The target was RelE, the toxin of a bacterial addiction module, and the binder was an antibody Fv.

Target sequence: MNLKIVVRKQAEADIAAAAIWYDQQNPGLGTEYLRAVDVCIASIARNPAMYATVYRTVKRALLRRFPYGIFYIITNENIVIIACLHGKQNPNRIKSRS

Starting Fv: VH: QVQLQQSGAELVKPGASVKLSCTPSGFSIIALYMQWVKQRPEQGLEWIGRIEADEGETKYDPKFQGKATITADTSSNTAYLQLSSLTSEDTAVYYCASQFKNPFGASGPFYWGQGTTVTVSS VL: DIEMTQSPSSLGVSVGEKVTMSCKSSQNLYSSDIKKNLLAWYQQKPGQSPKLLIYWASTRYSGVPDRFTGTGSGTDFTLTISSVKAEDLAVYYCQQDYSDIVTFGAGTKLELK

In silico complex, binder last:
């Protein structure tokens, strides 16, 4: 049985804001960031238990090339992406979203 | 890139309150800092404050403390500016502007709405 | 608050001339985190909202003509229009967002002769 990926609105906003921020630095860099996000989500989907737990049931998978982590929880039916945050961003956001 | 739609012109009496709205399209307000700027007739730009809509954090220029209240409703994707105890000094165009969030705080360019004219008439 | 001082307050030019205007901040605007000077330039034509021209002191916003150039760093910044067109009649504002309190310059009004 394959668990379905569900991306919460707050995580979608995280991803969108970061993509724009990278494009503001260099045109096209946002697209490269989004590809890294897609690769990371695909890796989570293939092996959701593989990554370390960082807070209660929340797991974190790190992106390649970019200093961001995708934060998720596993339910009976879903893998729920709750955040995509830069390493310097306030870690308390994970607590408020979990 | 971000298009902002502001509410229509307001004609109000002194002492009243008014609530202005600003709705981005193409992006969730959660991705943004929403800014408010005042411009009196033939004068410069005055920053009022901003809101981070996801967590609800606000910052104000001290001169607008008690005058302005900035809120957001993520379900309607809309930010609001409420102005209280209106006087003739509040007659102005009020702009909203959006600013994309980044890891280092509220920094980066403003993308402006069309403005809302508020006229306080005795 | 970070004071933003623009000069001149107004400027009269002819089409085709080079225009230079100044913006000075009371504090250094360089962010080591972003590695950019946190200064923007906006153009406001009569009856319109401000429009973004330049961000981070020197990065031209998409669609802004090449004749607009932002330079400077730290506390001293310049907007240059290499060859003024009639459509450039506007007030130009600089803005810092280095501090939590955003401030604007008083503007430089560009008037065509």
């Amino acid at each position: 049985m394959n668990l379905k990926i569900v991306v919460r609105k707050q995580a979608e906003a995280d991803i969108a804001a970061a993509a724009i921020w990278y494009d503001q630095q260099n045109p096209g860099l946002g697209t490269e960031y989004l590809r890294a996000v897609d690769v990371c989500i695909a890796s989570i989907a293939r092996n959701p238990a593989m990554y370390a737990t960082v807070y209660r049931t929340v797991k974190r998978a790190l992106l390649r090339r970019f200093p961001y982590g995708i934060f998720y929880i596993i339910t009976n039916e879903n893998i729920v992406i709750i955040a995509c945050l830069h390493g310097k961003q306030n870690p308390n956001r994970i607590k408020s979203r979990s | 890139q971000v298009q902002l739609q502001q509410s229509g012109a307001e004609l109000v009496k002194p002492g009243a309150s008014v609530k202005l709205s600003c709705t981005p399209s193409g992006f969730s307000i959660i991705a943004l800092y929403m800014q408010w700027v005042k411009q009196r007739p033939e004068q410069g730009l005055e920053w009022i404050g901003r809101i981070e809509a996801d967590e609800g954090e606000t910052k104000y220029d001290p001169k607008f403390q008690g005058k302005a209240t900035i809120t957001a409703d993520t379900s309607s994707n809309t930010a609001y500016l409420q102005l209280s105890s209106l006087t003739s000094e509040d007659t102005a165009v009020y702009y909203c502007a959006s600013q994309f969030k980044n890891p280092f705080g509220a920094s980066g360019p403003f993308y402006w709405g069309q403005g809302t004219t508020v006229t306080v008439s005795s | 608050d970070i004071e933003m001082t623009q000069s001149p307050s107004s400027l009269g030019v002819s089409v085709g001339e080079k225009v230079t205007m100044s913006c000075k901040s009371s504090q250094n605007l360089y962010s080591s985190d972003i590695k950019k000077n946190l200064l923007a330039w906006y153009q406001q034509k009569p009856g319109q909202s401000p429009k973004l021209l330049i961000y981070w002191a020197s990065t031209r916003y998409s669609g802004v003509p090449d004749r607009f150039t932002g330079t400077g760093s730290g506390t001293d910044f310049t907007l240059t229009i290499s060859s003024v067109k009639a459509e450039d009649l506007a007030v130009y504002y600089c803005q810092q967002d280095y501090s939590d309190i955003v401030t604007f310059g008083a503007g430089t009004k560009l008037e065509l002769k």

The site combined a helical face running from Lys9 to Gln25 with a basic C-terminal stretch from His86 to Arg97. Heavy and light chain residues carry the prefixes H: and L:, target residues carry none, and numbering is sequential along each chain. All structures and outcomes here came from computational prediction, and none was confirmed by experiment.

## Positions H:101, L:30 and L:61

With H:lysine 101 to leucine, L:tyrosine 30 to phenylalanine and L:tyrosine 61 to glutamine, predicted recognition was far poorer than in the starting design. The lysine had sat near the like-charged Arg93, whereas leucine only grazed Ala17. Neither light chain position made steady contact. The lysine may have been useful despite its neighbour, though the contacts did not show why.

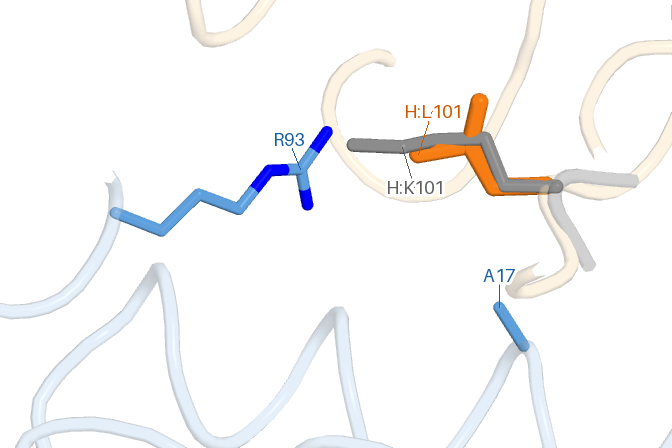
H:lysine 101 (gray) to leucine (orange), with target residues Ala17 and Arg93 (blue). In every panel, a dashed line is a polar contact in that particular model; the text follows the consensus of the predictions, so the two can differ.

## Positions H:30 and H:55

The mutant carrying H:isoleucine 30 to threonine and H:glutamate 55 to tyrosine was predicted to bind far more weakly than the start. Tyrosine rested against Arg93, which glutamate had hardly reached, but threonine gave up most of the packing on Gln10 and Ala13. Losing hydrophobic bulk there may have outweighed the gain.

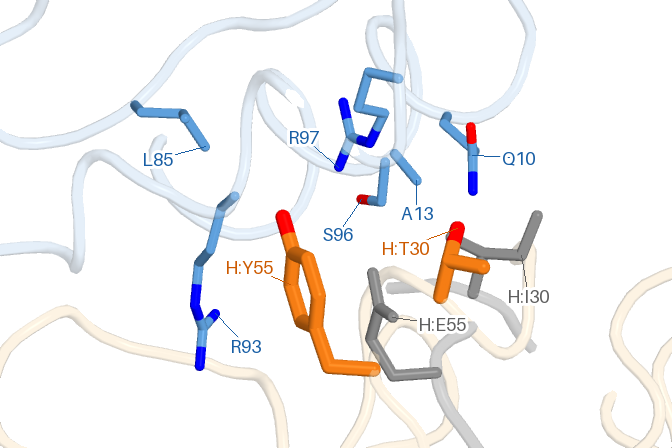
H:isoleucine 30 to threonine and H:glutamate 55 to tyrosine, with Gln10, Ala13 and Arg93.

## Positions H:30 and H:31

Changing H:isoleucine 30 to arginine and H:alanine 31 to methionine decreased predicted affinity. Both side chains covered more helix, arginine adding Lys9 and methionine adding Ala16 and Ala17, and L:Asp33 gained a salt bridge to Lys88. More contact did not help, perhaps because arginine placed positive charge beside Lys9.

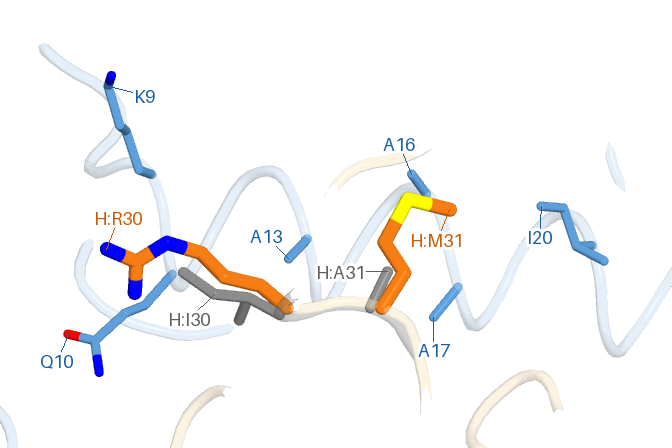
H:isoleucine 30 to arginine and H:alanine 31 to methionine, with Lys9, Ala13 and Ala17.

## Positions H:102 and H:104

With H:asparagine 102 to aspartate and H:phenylalanine 104 to leucine, the Fv performed far worse in prediction than the start. Both original residues had lain against Trp21, with the phenylalanine also meeting Lys88. The mutant could not be placed reliably, so its contacts were unknown.

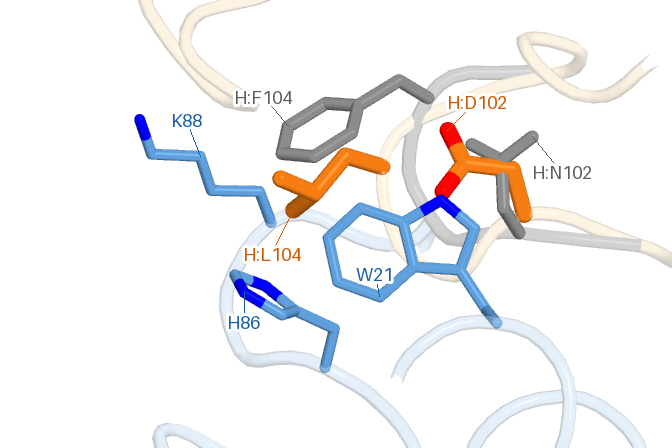
H:asparagine 102 to aspartate and H:phenylalanine 104 to leucine, with Trp21 and Lys88.

## Positions H:31, H:55 and H:101

After H:alanine 31 to asparagine, H:glutamate 55 to aspartate and H:lysine 101 to proline, computed recognition was far poorer, and no dependable binding mode emerged. The alanine had fitted against Ala13, where a polar amide might sit badly, and proline could have distorted CDR-H3.

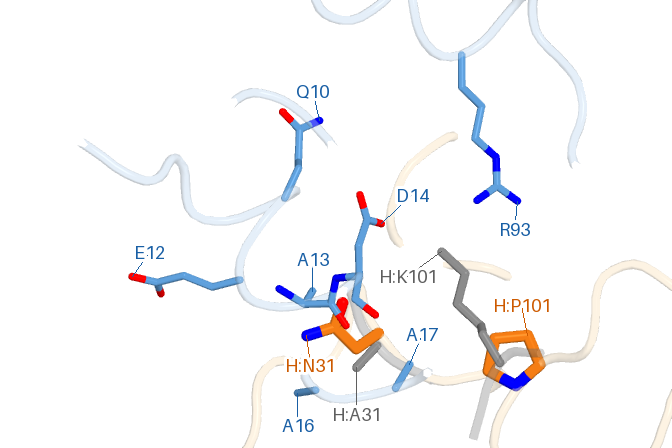
H:alanine 31 to asparagine and H:lysine 101 to proline, overlaid on the earlier pose with Ala13, Asp14 and Arg93.

## Positions H:27 and H:54

The mutant combining H:phenylalanine 27 to isoleucine with H:aspartate 54 to phenylalanine was expected to bind far more weakly than the start. It lacked both the ring that had covered Ile20 and the carboxylate that had paired with Arg97. Its own pose was too uncertain to interpret.

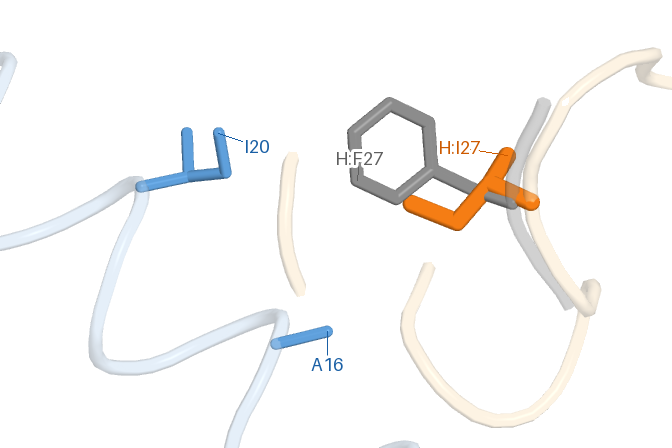
H:phenylalanine 27 to isoleucine, overlaid on the earlier pose with Ala16 and Ile20.

## Positions H:104 and L:56

Changing H:phenylalanine 104 to leucine and L:tryptophan 56 to histidine sharply decreased modelled affinity. The phenylalanine had met Trp21 and Lys88, and the tryptophan Gln24 and Gln25. Again a mutant with leucine at H:104 had no trustworthy pose, suggesting a need for the ring, although that change was never isolated.

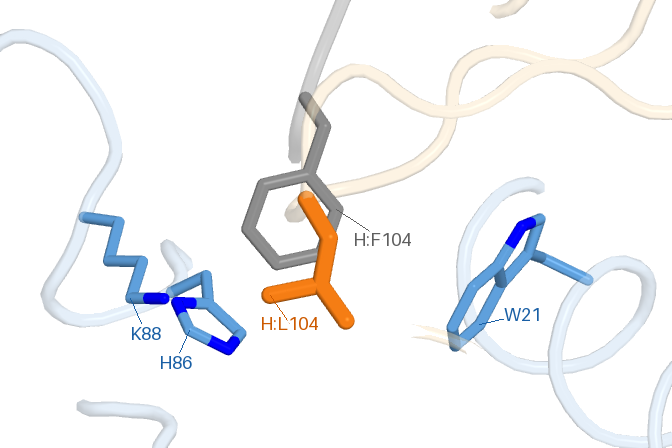
H:phenylalanine 104 to leucine, with Trp21, His86 and Lys88.

## Positions H:27, H:54 and H:100

The form with H:phenylalanine 27 to tyrosine, H:aspartate 54 to glutamate and H:phenylalanine 100 to tyrosine was predicted to perform worse than the start. Both rings stayed on Ile20, the Arg97 salt bridge survived, and L:Asp33 paired with Lys88. The contacts left the decline unexplained.

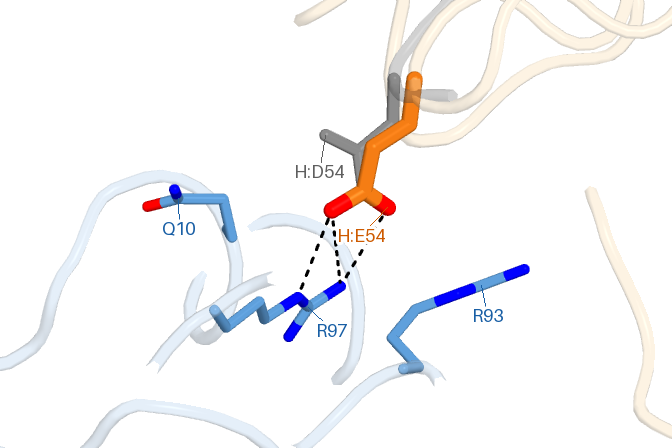
H:aspartate 54 to glutamate, with Gln10, Arg93 and Arg97.

## Positions H:52, H:99 and H:101

With H:glutamate 52 to aspartate, H:glutamine 99 to valine and H:lysine 101 to arginine, predicted recognition improved over the start. H:Asp52 formed a salt bridge to Arg93, where glutamate had made no steady contact, and H:Asp54 and H:Glu55 joined it. H:Arg101 paired with Asp14 despite lying near Arg93 and Arg97, while H:99 still had no regular partner. This richer charge network probably explained the gain, and all three changes were carried forward.

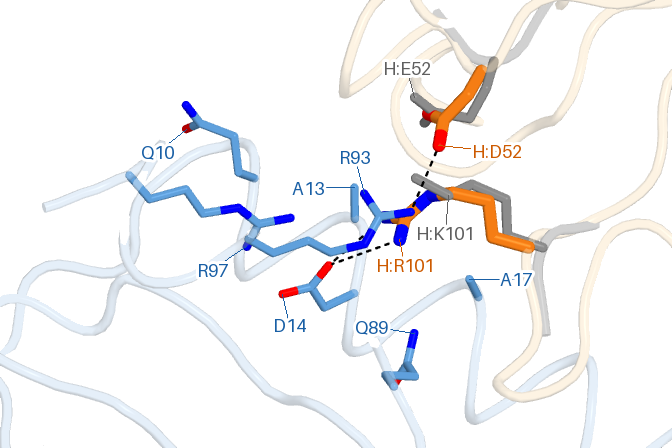
H:glutamate 52 to aspartate and H:lysine 101 to arginine, with Asp14, Arg93 and Arg97.

## Positions H:55, H:103 and L:56

The mutant adding H:glutamate 55 to threonine, H:proline 103 to methionine and L:tryptophan 56 to leucine was computed to bind far more weakly than the best design so far. Threonine touched Arg93 without the salt bridge. Methionine kept proline's contact with His86 but exchanged Trp21 and Gln89 for Lys88, which H:Phe104 lost. Leucine left Gln24 and merely brushed Gln25. Any of these losses could have contributed.

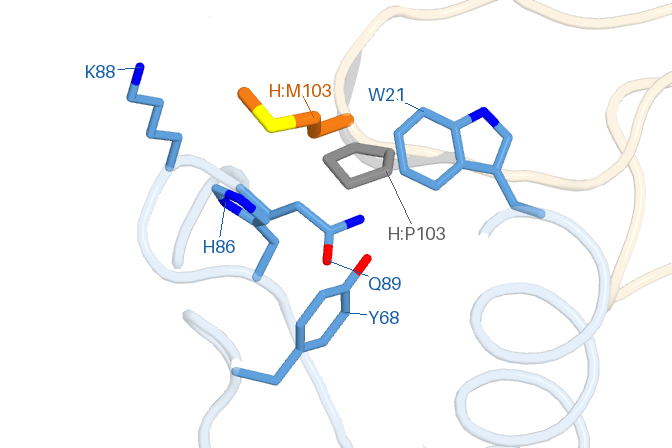
H:proline 103 to methionine, with Trp21, His86, Lys88 and Gln89.

## Positions H:30 and H:55 revisited

Changing H:isoleucine 30 to leucine and H:glutamate 55 to leucine increased predicted affinity over the best design so far. H:Leu30 kept Gln10 and shifted from Ala13 to Lys9. H:Leu55 gave up a salt bridge but lay against Asn92 and Arg93, and H:Arg101 now packed against Arg93 too. With two aspartates already pairing with Arg93, nonpolar cover may have been worth more than another acid. Both leucines were kept.

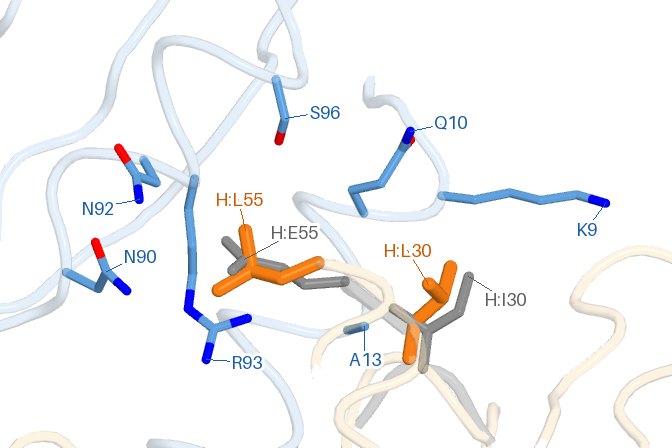
H:isoleucine 30 and H:glutamate 55 each to leucine, with Lys9, Gln10, Asn92 and Arg93.

## Positions H:55, H:57 and H:100

With H:leucine 55 to isoleucine, H:glutamate 57 to glutamine and H:phenylalanine 100 to tryptophan, the modelled Fv performed worse than the best design so far. Isoleucine lost Asn92, and H:57 lost its faint contacts with Asn90 and Asn92. Tryptophan added Ala17 to Ile20, but H:Phe27 came away from Ala16 and Ile20, as though crowded out by the larger ring.

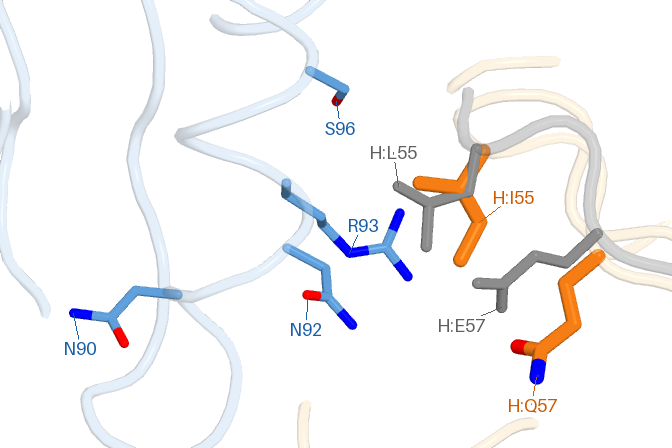
H:leucine 55 to isoleucine and H:glutamate 57 to glutamine, with Asn90, Asn92 and Arg93.

## Positions H:55 and L:33

After H:leucine 55 to glutamine and L:aspartate 33 to tyrosine, predicted recognition was poorer than in the best design so far. Glutamine traded packing on Asn92 for a hydrogen bond to Ser96. Tyrosine scarcely reached Lys88, with which the aspartate had formed a salt bridge, so that lysine may prefer an acidic partner.

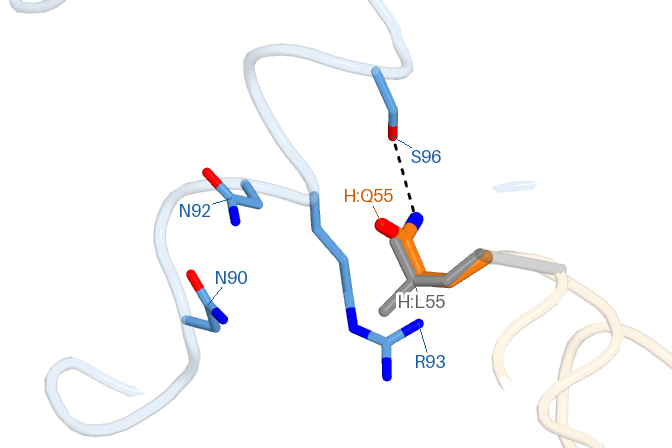
H:leucine 55 to glutamine, with Asn92, Arg93 and Ser96.

## Positions H:30 and H:101

The mutant with H:leucine 30 to valine and H:arginine 101 to methionine was predicted to bind far more weakly than the best design so far. Valine, like threonine earlier, only skimmed Gln10 and Ala13. Methionine stayed against Arg93 but could not pair with Asp14. That salt bridge may have mattered more than relief from nearby positive charges.

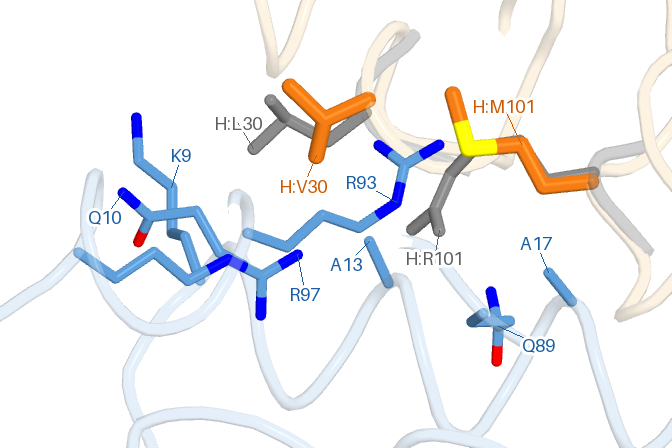
H:leucine 30 to valine and H:arginine 101 to methionine, with Gln10, Ala13 and Arg93.

## Positions H:55 and H:103

Changing H:leucine 55 to serine and H:proline 103 to serine greatly decreased computed affinity. H:Ser55 lost Asn92 and hardly met Arg93, and H:Arg101 no longer packed there. H:Ser103 kept His86 and hydrogen bonded to Gln89 but left Trp21. Small polar groups apparently could not replace the nonpolar surface, or perhaps proline's rigidity.

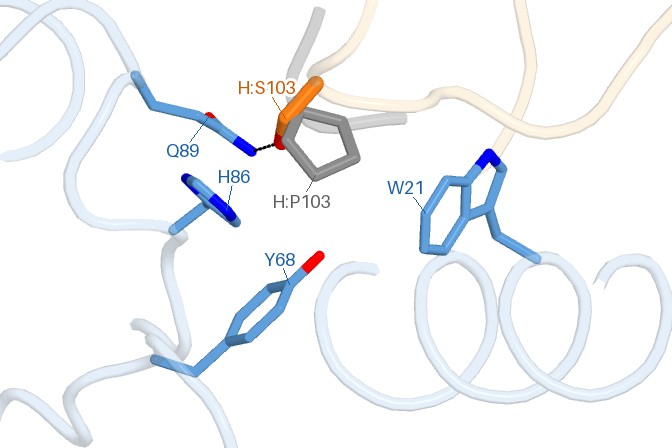
H:proline 103 to serine, with Trp21, His86 and Gln89.

## Positions H:100 and H:103

The form with H:phenylalanine 100 to leucine and H:proline 103 to phenylalanine was predicted to perform far worse than the best design so far. Both positions kept their partners, leucine adding Ala17 and phenylalanine adding Lys88. However, H:Phe27 lost Ala16 and L:Trp56 lost Gln24, suggesting that the reshaped loop disturbed the wider fit.

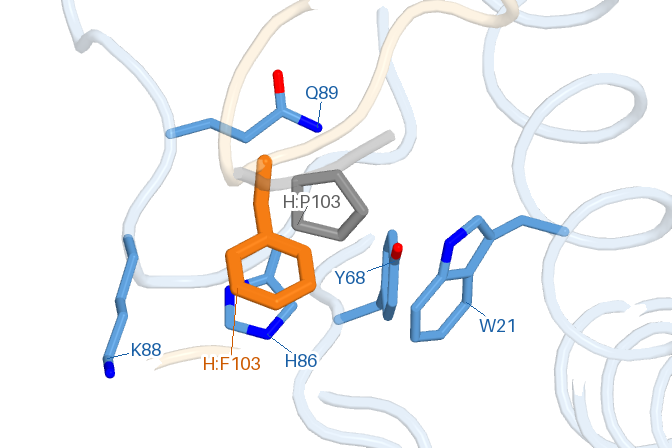
H:proline 103 to phenylalanine, with Trp21, His86, Lys88 and Gln89.

## Positions H:100 and H:104

With H:phenylalanine 100 to asparagine and H:phenylalanine 104 to methionine, modelled recognition was far poorer than in the best design so far. Asparagine made only glancing contact with Ile20, and methionine held Lys88 but lost Trp21. H:Pro109 and L:Trp56 also left Gln24. The rings had probably helped seat the Fv on this hydrophobic part of the helix.

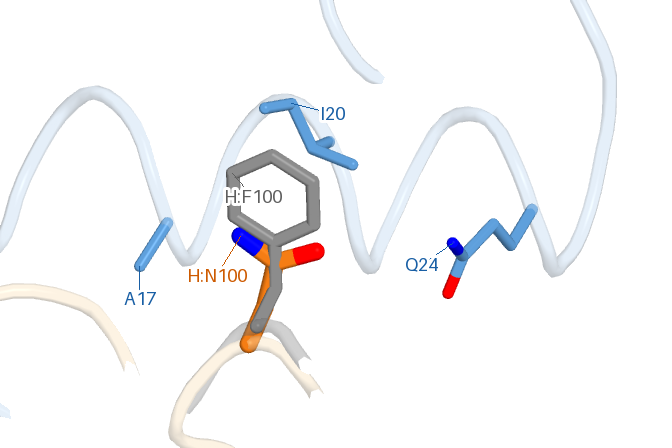
H:phenylalanine 100 to asparagine, with Ala17, Ile20 and Gln24.

## Positions H:54 and H:103

The mutant carrying H:aspartate 54 to asparagine and H:proline 103 to tyrosine was expected to bind far more weakly than the best design so far. Asparagine replaced salt bridges to Arg93 and Arg97 with hydrogen bonds to Gln10 and Arg97. Tyrosine hydrogen bonded to the Lys88 backbone but lost Trp21, and packing elsewhere loosened at Ala16, Asn92 and Arg93. The new hydrogen bonds seemed poor compensation.

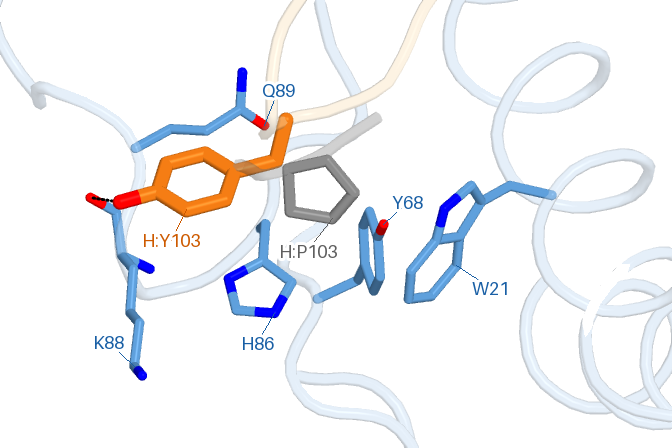
H:proline 103 to tyrosine, with Trp21, His86, Lys88 and Gln89.

## The best design and what RelE wants

The best design overall carried H:Leu30, H:Asp52, H:Leu55, H:Val99 and H:Arg101. Its interface was confidently modelled, and it was predicted to bind far better than the start.

Final Fv: VH: QVQLQQSGAELVKPGASVKLSCTPSGFSILALYMQWVKQRPEQGLEWIGRIDADLGETKYDPKFQGKATITADTSSNTAYLQLSSLTSEDTAVYYCASVFRNPFGASGPFYWGQGTTVTVSS VL: DIEMTQSPSSLGVSVGEKVTMSCKSSQNLYSSDIKKNLLAWYQQKPGQSPKLLIYWASTRYSGVPDRFTGTGSGTDFTLTISSVKAEDLAVYYCQQDYSDIVTFGAGTKLELK

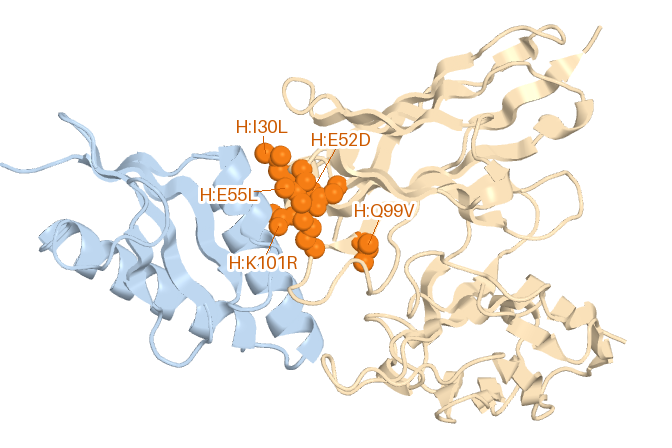
The final complex, with the target pale blue, the binder pale orange and side chains differing from the start as orange spheres.

Because every mutant combined changes, preferences at single positions remain inferences. Around Arg93 and Arg97, the predictions favored aspartates at H:52 and H:54, with arginine at H:101 reaching Asp14 and leucine at H:55 covering Asn92 and Arg93. Along the helix, they favored leucine at H:30, a small alanine at H:31, phenylalanines at H:27 and H:100 over Ile20, and tryptophan at L:56 against Gln24 and Gln25. Around Trp21 and Lys88, they favored proline at H:103, phenylalanine at H:104 and an acid at L:33.

They disfavored designs that neutralized H:54 or H:101, shortened H:30, replaced H:Pro103 or removed the contacting aromatic rings. Extra bulk or new hydrogen bonds did not pay when established packing was lost in exchange.